Biochemist: Which surface does this minibinder cover on bacterial small ribosomal subunit protein bS20?

The target sequence is: MAHHKSALKRIKTSRKANERNRQFRTKMRNSIRKLRESENSEARQENLRSACAILDRLVSKGVVHRKTASRRKSRLSKFVASQAS

The 71-residue starting binder is: PDIYDIFMMTVNAADNEPSPARKAQLRRVAYNIFLIITRLEDGDISEEEANEELMRVIRANREIMMEVLSQ

Predicted starting complex, target first:
Amino acid sequence: MAHHKSALKRIKTSRKANERNRQFRTKMRNSIRKLRESENSEARQENLRSACAILDRLVSKGVVHRKTASRRKSRLSKFVASQAS
Amino acid sequence: PDIYDIFMMTVNAADNEPSPARKAQLRRVAYNIFLIITRLEDGDISEEEANEELMRVIRANREIMMEVLSQ
């Protein structure tokens, strides 16, 4: 039946777009989530760097204003400092 | 899709939107979702509360968000 060829084409196109979204989403989720769940100071610092990079990318995309990103970075840095053992 | 999925779909839709007015709307929606995410991550609201706020944002922008979510 020819219906599957049309559906397969749409699935492939959607999968490519979903893959790009999935990669960026995974980076964002992992960076922020892992910051809260980090077990040690070195991991917290690495996750802080990753979260800051994500914020910078959101600024370049016009989603988040530079000032808002700065405030968020500062808040995350204070959180990391509060977790020092 | 969870709130992180919907956020990123909205950001990507804004990147690909040729209409300046629609692009600006998508950026505003993405920003509002970002704010919900920050409050969720800070522990200010629960996942349930974040999802309720997300649904309000989607309903306020129903037409364009139905297009986003159909991707």

Structural biologist: It covers a hydrophobic patch formed by the target's helical Met28, Ile32, Leu55 and Leu58 and loop residues Val63 and Val64. Around it lie the positively charged Arg25, Arg29, Arg36, Lys61, Arg72 and Arg75. Two binder helices span this surface. Every structure and change in binding here is predicted, not measured.

Biochemist: Would ordering N16R/R27Q/E41Q give me a better binder?

Structural biologist: No, a far worse one is predicted. In the parent sequence, binder Arg27 hydrogen-bonds to the target's Lys61 backbone, and binder Glu41 meets target Ile32 and Arg36; binder Asn16 has no steady partner. The candidate has no reliable placement, and no single swap can be blamed.

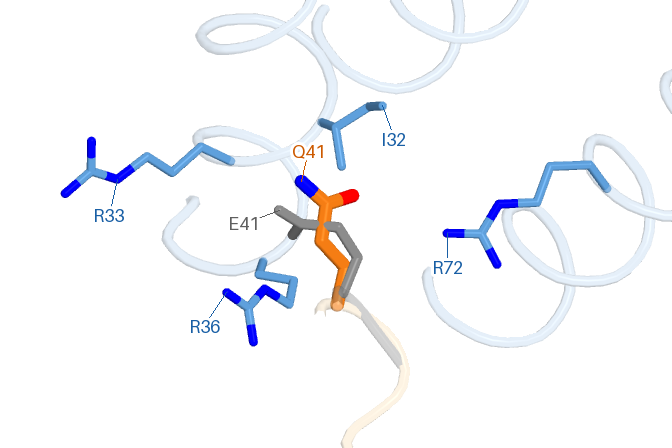
E41Q is overlaid on the parent pose, with the old side chain gray, the new one orange, and target Ile32, Arg36 and Arg72 blue. Each close-up shows one of several predicted models, with close polar atoms joined by dashes; a bond that most other predictions lack is treated as absent in the text.

Biochemist: Does D5L/F7Y/M9I give better affinity?

Structural biologist: No, much poorer predicted affinity, with no trustworthy pose. On the binder's first helix, leucine cannot reproduce Asp5's salt bridge to target Arg25, and tyrosine adds a hydroxyl where Phe7 meets target Met28, Leu58 and Val63. Either could be costly. Binder Met9 makes no consistent contact.

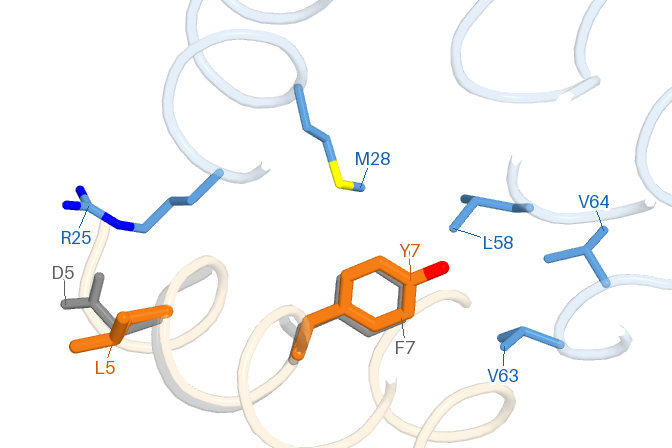
D5L/F7Y is overlaid on the parent pose beside target Arg25, Met28 and Leu58.

Biochemist: Rate R27Q/F34Q: helps, hurts, or neutral?

Structural biologist: It hurts badly in the prediction, leaving the pose uncertain. On the binder's second helix, Phe34 rests against target Leu55, Leu58 and Val64. Polar glutamine probably suits that patch poorly, though losing binder Arg27 may also matter.

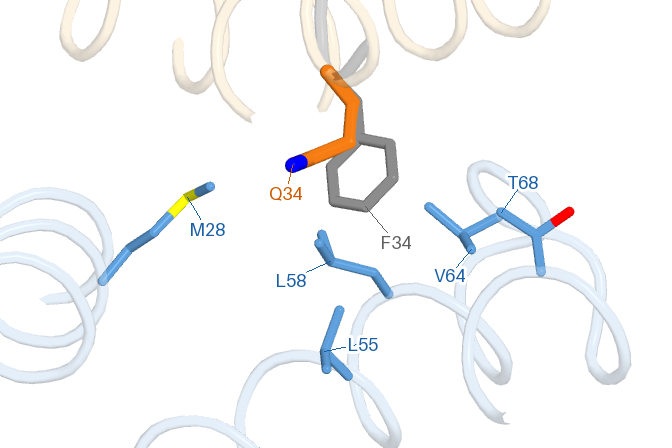
F34Q is overlaid on the parent pose beside target Leu55, Leu58 and Val64.

Biochemist: Would you keep E41K/Q71L or drop it?

Structural biologist: Drop it; predicted binding suffers greatly, and no convincing complex emerges. Binder Glu41 pairs with target Arg36, so lysine there plausibly brings repulsion. The binder's terminal Gln71 has no stable contact to lose.

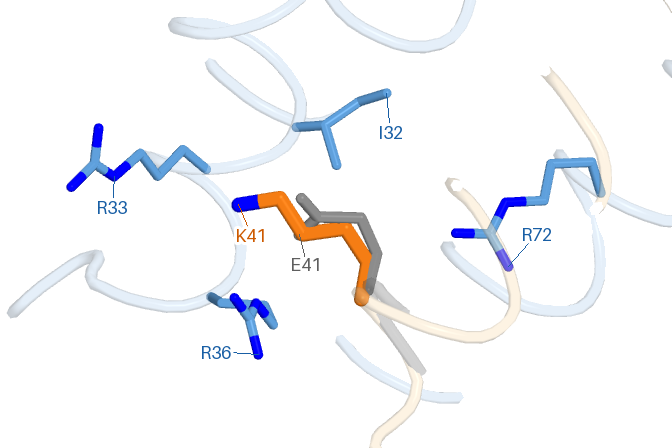
E41K is overlaid on the parent pose beside target Ile32, Arg36 and Arg72.

Biochemist: Is P1M/N16R/Y31H an upgrade or a downgrade?

Structural biologist: A predicted upgrade, and it becomes the parent sequence. Binder Tyr31 touches only target Val64. The smaller histidine keeps that contact, reaches target His65 and Thr68, and hydrogen-bonds to the Val63 backbone. Binder positions 1 and 16 lack steady contacts before and after, so histidine is the likeliest contributor, though no candidate isolates it.

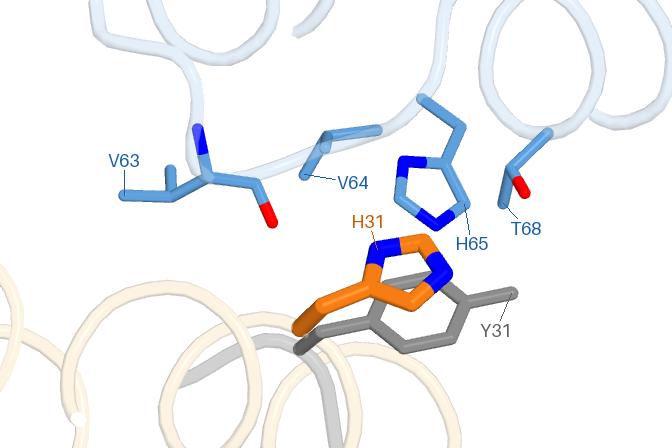
Y31H is shown with target Val63, Val64, His65 and Thr68.

Biochemist: What is your verdict on R27M/E41I/D42E: a help, a hindrance, or neither?

Structural biologist: A large predicted hindrance, without a dependable pose. Methionine cannot make binder Arg27's side-chain hydrogen bond, nor isoleucine the salt bridge Glu41 now forms with target Arg72. Glutamate keeps binder Asp42's charge, but its extra length may disturb pairing with target Arg72 and Arg75.

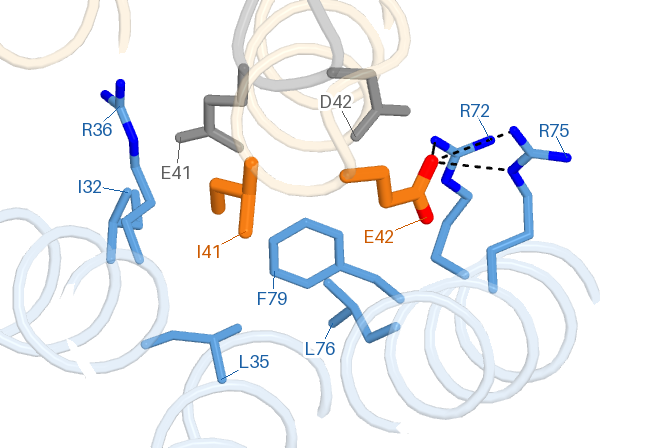
E41I/D42E is shown with target Ile32, Arg72 and Arg75.

Biochemist: Would Y4H/F7Y/F34Y be a better binder to order?

Structural biologist: No, it is predicted to be much worse, with its placement unresolved. Binder Tyr4 lies against target Arg25, Met28 and Arg29, while both phenylalanines touch target Met28 and Leu58. Burying two new hydroxyls may be unfavorable, and histidine offers less packing surface.

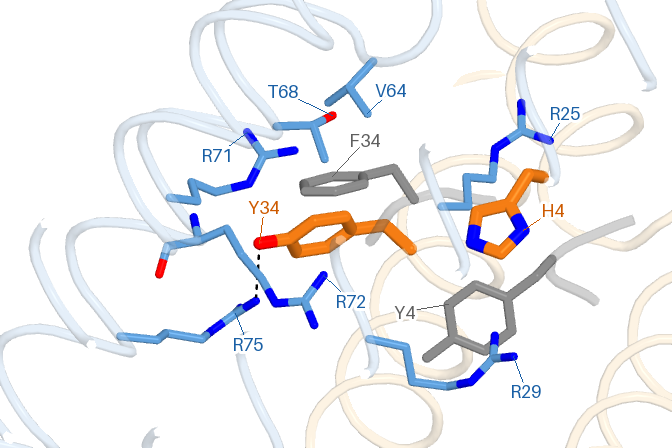
Y4H/F34Y is shown with target Arg25, Arg29, Val64 and Thr68.

Biochemist: Does F7L/H31V improve on the parent sequence's affinity?

Structural biologist: No, computed affinity is far poorer, and no clear pose forms. Valine cannot supply binder His31's side-chain hydrogen bond to target Val63, and leucine may underfill the space that binder Phe7 occupies.

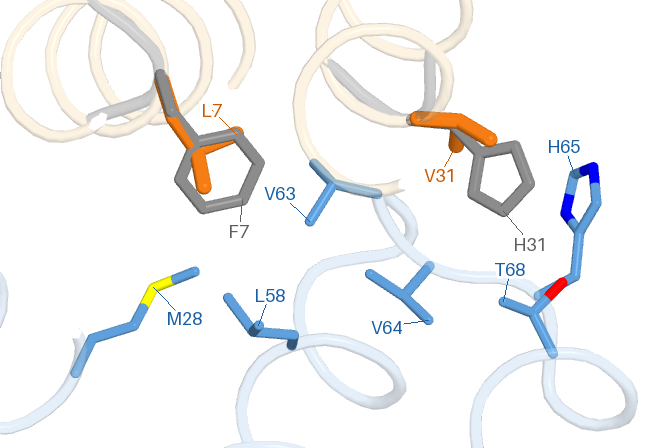
F7L/H31V is overlaid on the parent pose beside target Met28, Leu58 and Val63.

Biochemist: Does Y4L/D5N help, hurt, or do neither?

Structural biologist: It hurts predicted binding severely. Binder Leu4 keeps tyrosine's three partners, but Asn5 trades the salt bridge to target Arg25 for a hydrogen bond and packing, and binder Ile37 loses target Met28. The missing charge and smaller side chain could both contribute.

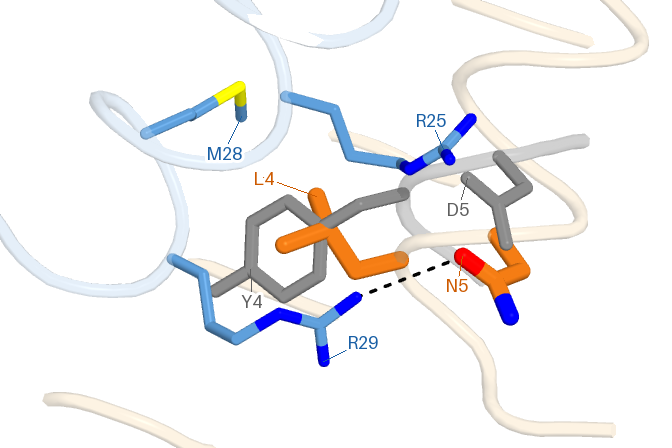
Y4L/D5N is shown with target Arg25, Met28 and Arg29.

Biochemist: Keep H31Q/D42W, or drop it?

Structural biologist: Drop it; modelled binding falls sharply, with no settled pose. Bulky, neutral tryptophan cannot replace binder Asp42's two salt bridges, and flexible glutamine may fit the target loop less well than binder His31.

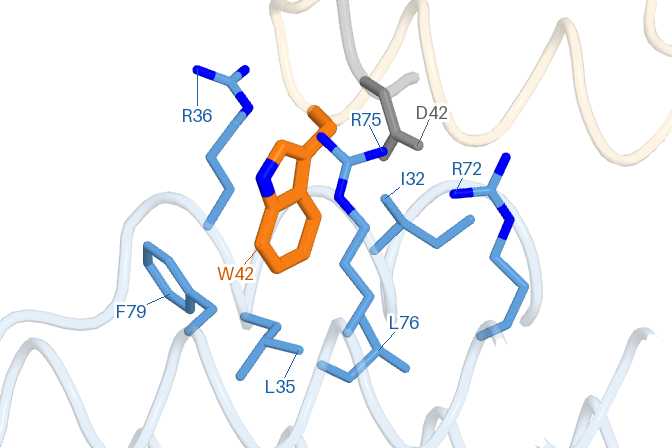
D42W is shown with target Arg36, Arg72 and Arg75.

Biochemist: Is D2S/F7M/E41N an upgrade or a downgrade?

Structural biologist: A steep predicted downgrade that cannot be placed reliably. Asp2, in the binder's opening loop, pairs with target Arg25 and Arg29. Losing that charge, removing binder Phe7's ring and shortening position 41 are all plausible causes.

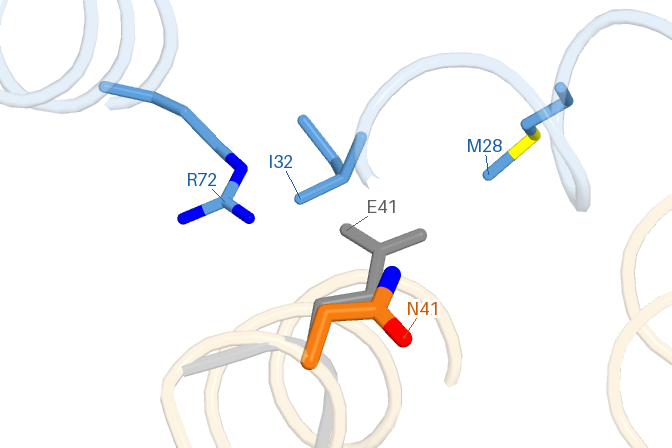
E41N is overlaid on the parent pose beside target Met28, Ile32 and Arg72.

Biochemist: Is D5E/A30G/D42N a help or a hindrance?

Structural biologist: A major hindrance, by prediction, with the pose in doubt. Glycine removes the methyl that binder Ala30 sets against target Val63 and may loosen the helix. Binder Asn42 lacks the charge for salt bridges, while Glu5 lengthens the acid facing target Arg25.

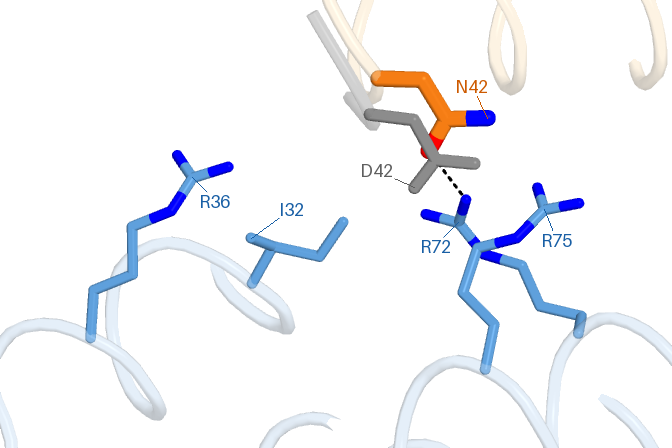
D42N is shown with target Arg36, Arg72 and Arg75.

Biochemist: Would ordering D2W/Y4F/M8D get me a better binder?

Structural biologist: No, a worse one is expected, and the pose shifts. Binder Trp2 touches target Leu8 and Ile11 in place of the arginines, and Phe4 only grazes target Arg29. Binder Met8 lies against target Phe24 and Arg25, whereas Asp8 makes only glancing contacts. An acid apparently does not suit every spot on this basic target.

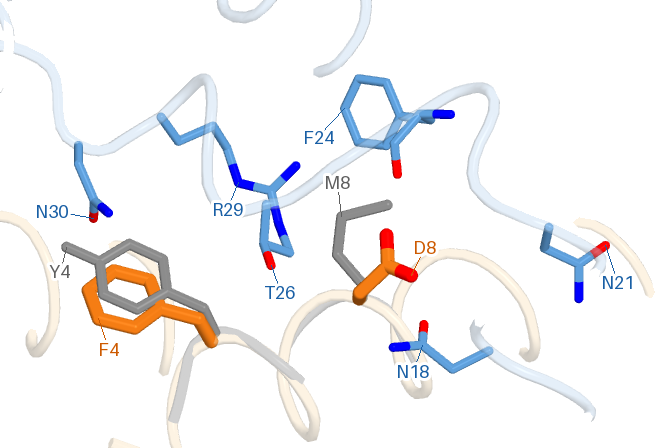
Y4F/M8D is shown near target Asn21, Phe24 and Arg29, with the old binder overlaid on the new pose.

Biochemist: Does L35T/T38D give better affinity?

Structural biologist: No, much poorer predicted affinity. Binder Thr38 leans on target Arg72, and Asp38 forms salt bridges with both Arg71 and Arg72. However, binder position 35 loses its faint touch on target Thr68, His31 loses target Val64 and Thr68, and Arg27 loses target Gly62. Those losses may outweigh the new bridges.

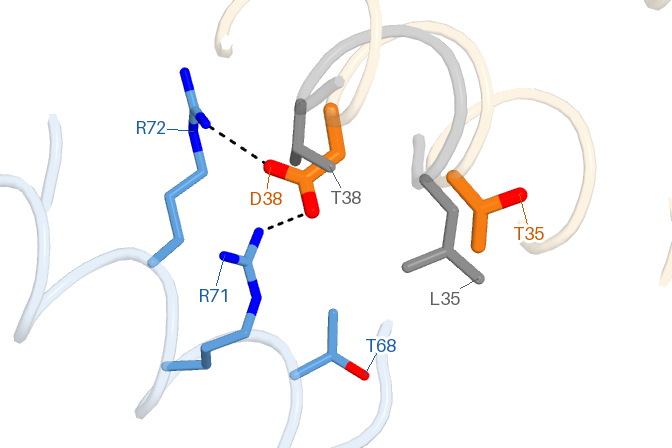
L35T/T38D is shown with target Thr68, Arg71 and Arg72.

Biochemist: How would you rate V11I/E41L?

Structural biologist: It hurts greatly in the model. Binder Ile11 retains valine's contacts with target Lys61 and Val63. Binder Leu41 still touches target Ile32 but loses the polar links to Arg36 and Arg72, and binder His31 loses target Val64 and His65. Packing alone may be insufficient at position 41.

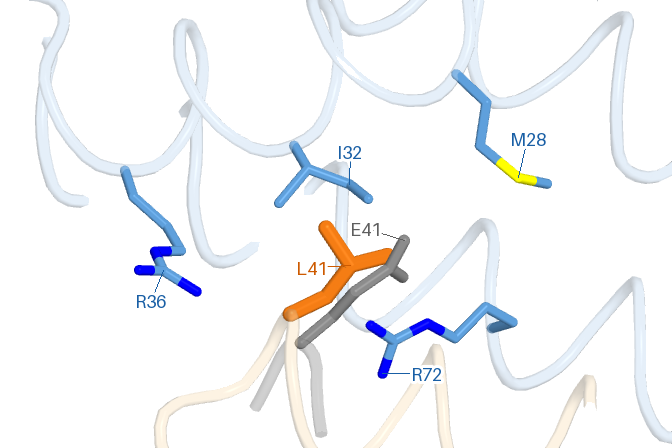
E41L is shown with target Ile32, Arg36 and Arg72.

Biochemist: Would you keep F7L/T38V/E41F?

Structural biologist: Drop it; expected binding is far weaker, with no credible pose. The binder loses Phe7's ring, and two polar side chains beside target Arg72 turn hydrophobic, probably leaving that arginine less well satisfied.

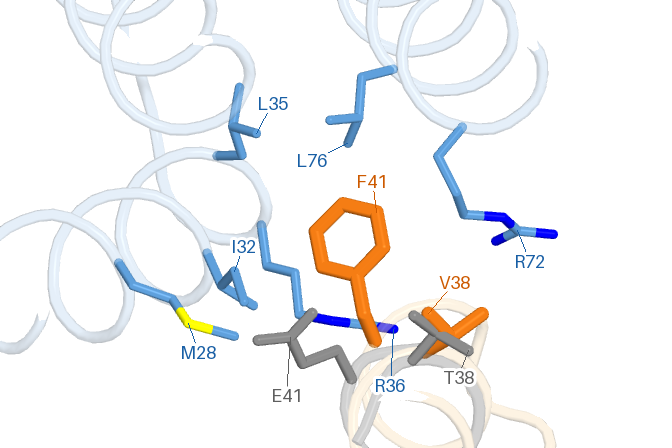
T38V/E41F is shown with target Ile32, Arg36 and Arg72.

Biochemist: Upgrade or downgrade for F34M/L35M?

Structural biologist: A large predicted downgrade, of uncertain geometry. Binder Leu35 only brushes target Thr68, but binder Phe34 nestles among target Met28, Leu55, Leu58, Val64 and Thr68. Flexible methionine, though hydrophobic, may not fill that space as a ring does.

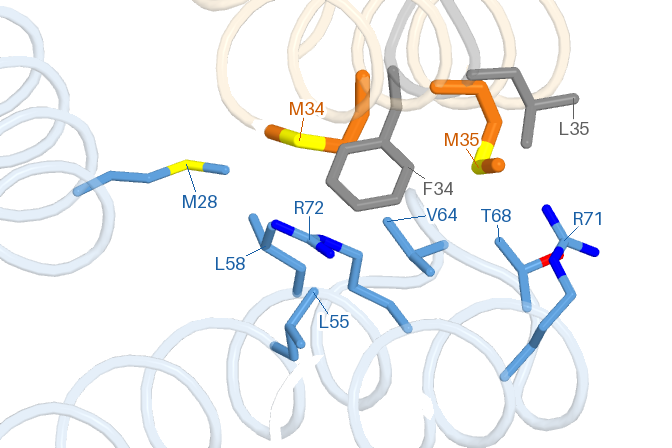
F34M/L35M is shown with target Leu55, Leu58, Val64 and Thr68.

Biochemist: And your verdict on N12D/E41Q?

Structural biologist: A predicted help, and this candidate becomes the parent sequence. Binder Gln41 still touches target Ile32, and its backbone still bonds to target Arg36. It replaces the salt bridge to target Arg72 with a hydrogen bond and adds another to the Met28 backbone. An amide can both donate and accept, which may explain the gain. Binder Asp12 loses asparagine's hydrogen bond to target Asn21, but the two swaps' effects cannot be separated.

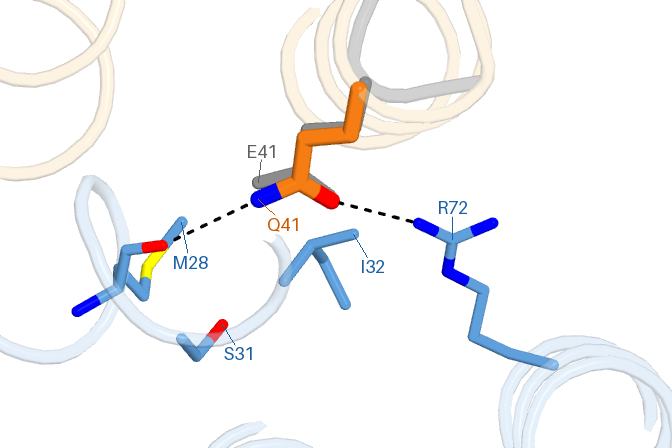
E41Q is shown with target Met28, Ile32 and Arg72.

Biochemist: Would ordering D2E/V11R give me a better binder than I have now?

Structural biologist: No, a far worse one is predicted, with no secure placement. Binder Val11 sits against target Lys61 and Val63, where arginine could bring crowding and repulsion. Lengthening binder Asp2 might also strain its salt bridge to target Arg29.

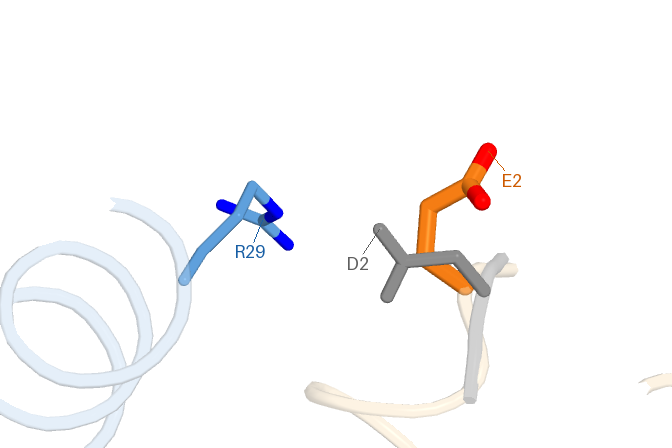
D2E is overlaid on the parent pose beside target Arg29.

Biochemist: Which design comes out best?

Structural biologist: The one carrying P1M/N12D/N16R/Y31H/E41Q, predicted to bind far better than the start, with a confidently modelled interface.

Its sequence is: MDIYDIFMMTVDAADREPSPARKAQLRRVAHNIFLIITRLQDGDISEEEANEELMRVIRANREIMMEVLSQ

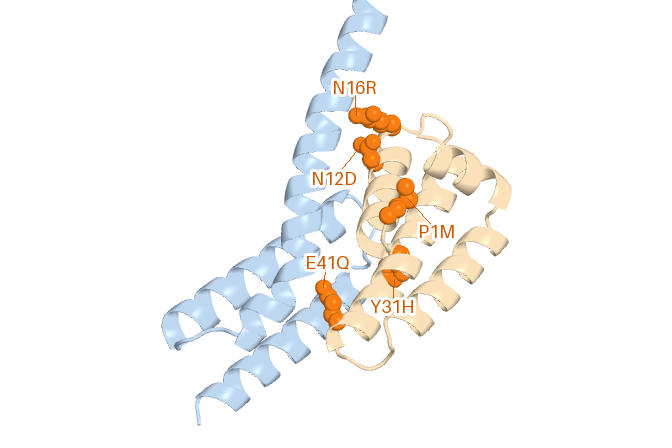
The final complex shows the target pale blue, the binder pale orange and the changed side chains as orange spheres.

Biochemist: So what does this target want from a binder?

Structural biologist: The predictions favor a hydrophobic center with precisely placed polar groups around it. Binder Phe7 and Phe34 cover the patch, supported by Tyr4, Met8, Val11, Ala30 and Ile37. Binder aspartates at 2, 5, 15 and 42 pair with the basic rim. Binder Arg27 and His31 hydrogen-bond to the target loop's backbone, and position 41 favors a long, polar side chain such as glutamine.

They disfavor replacing either phenylalanine, neutralizing those aspartates, making position 41 hydrophobic or positive, and adding charge at 8, 11 or 38. These are inferences from grouped swaps: N16R and E41Q appear in both a much poorer candidate and the best design, so a swap's companions matter.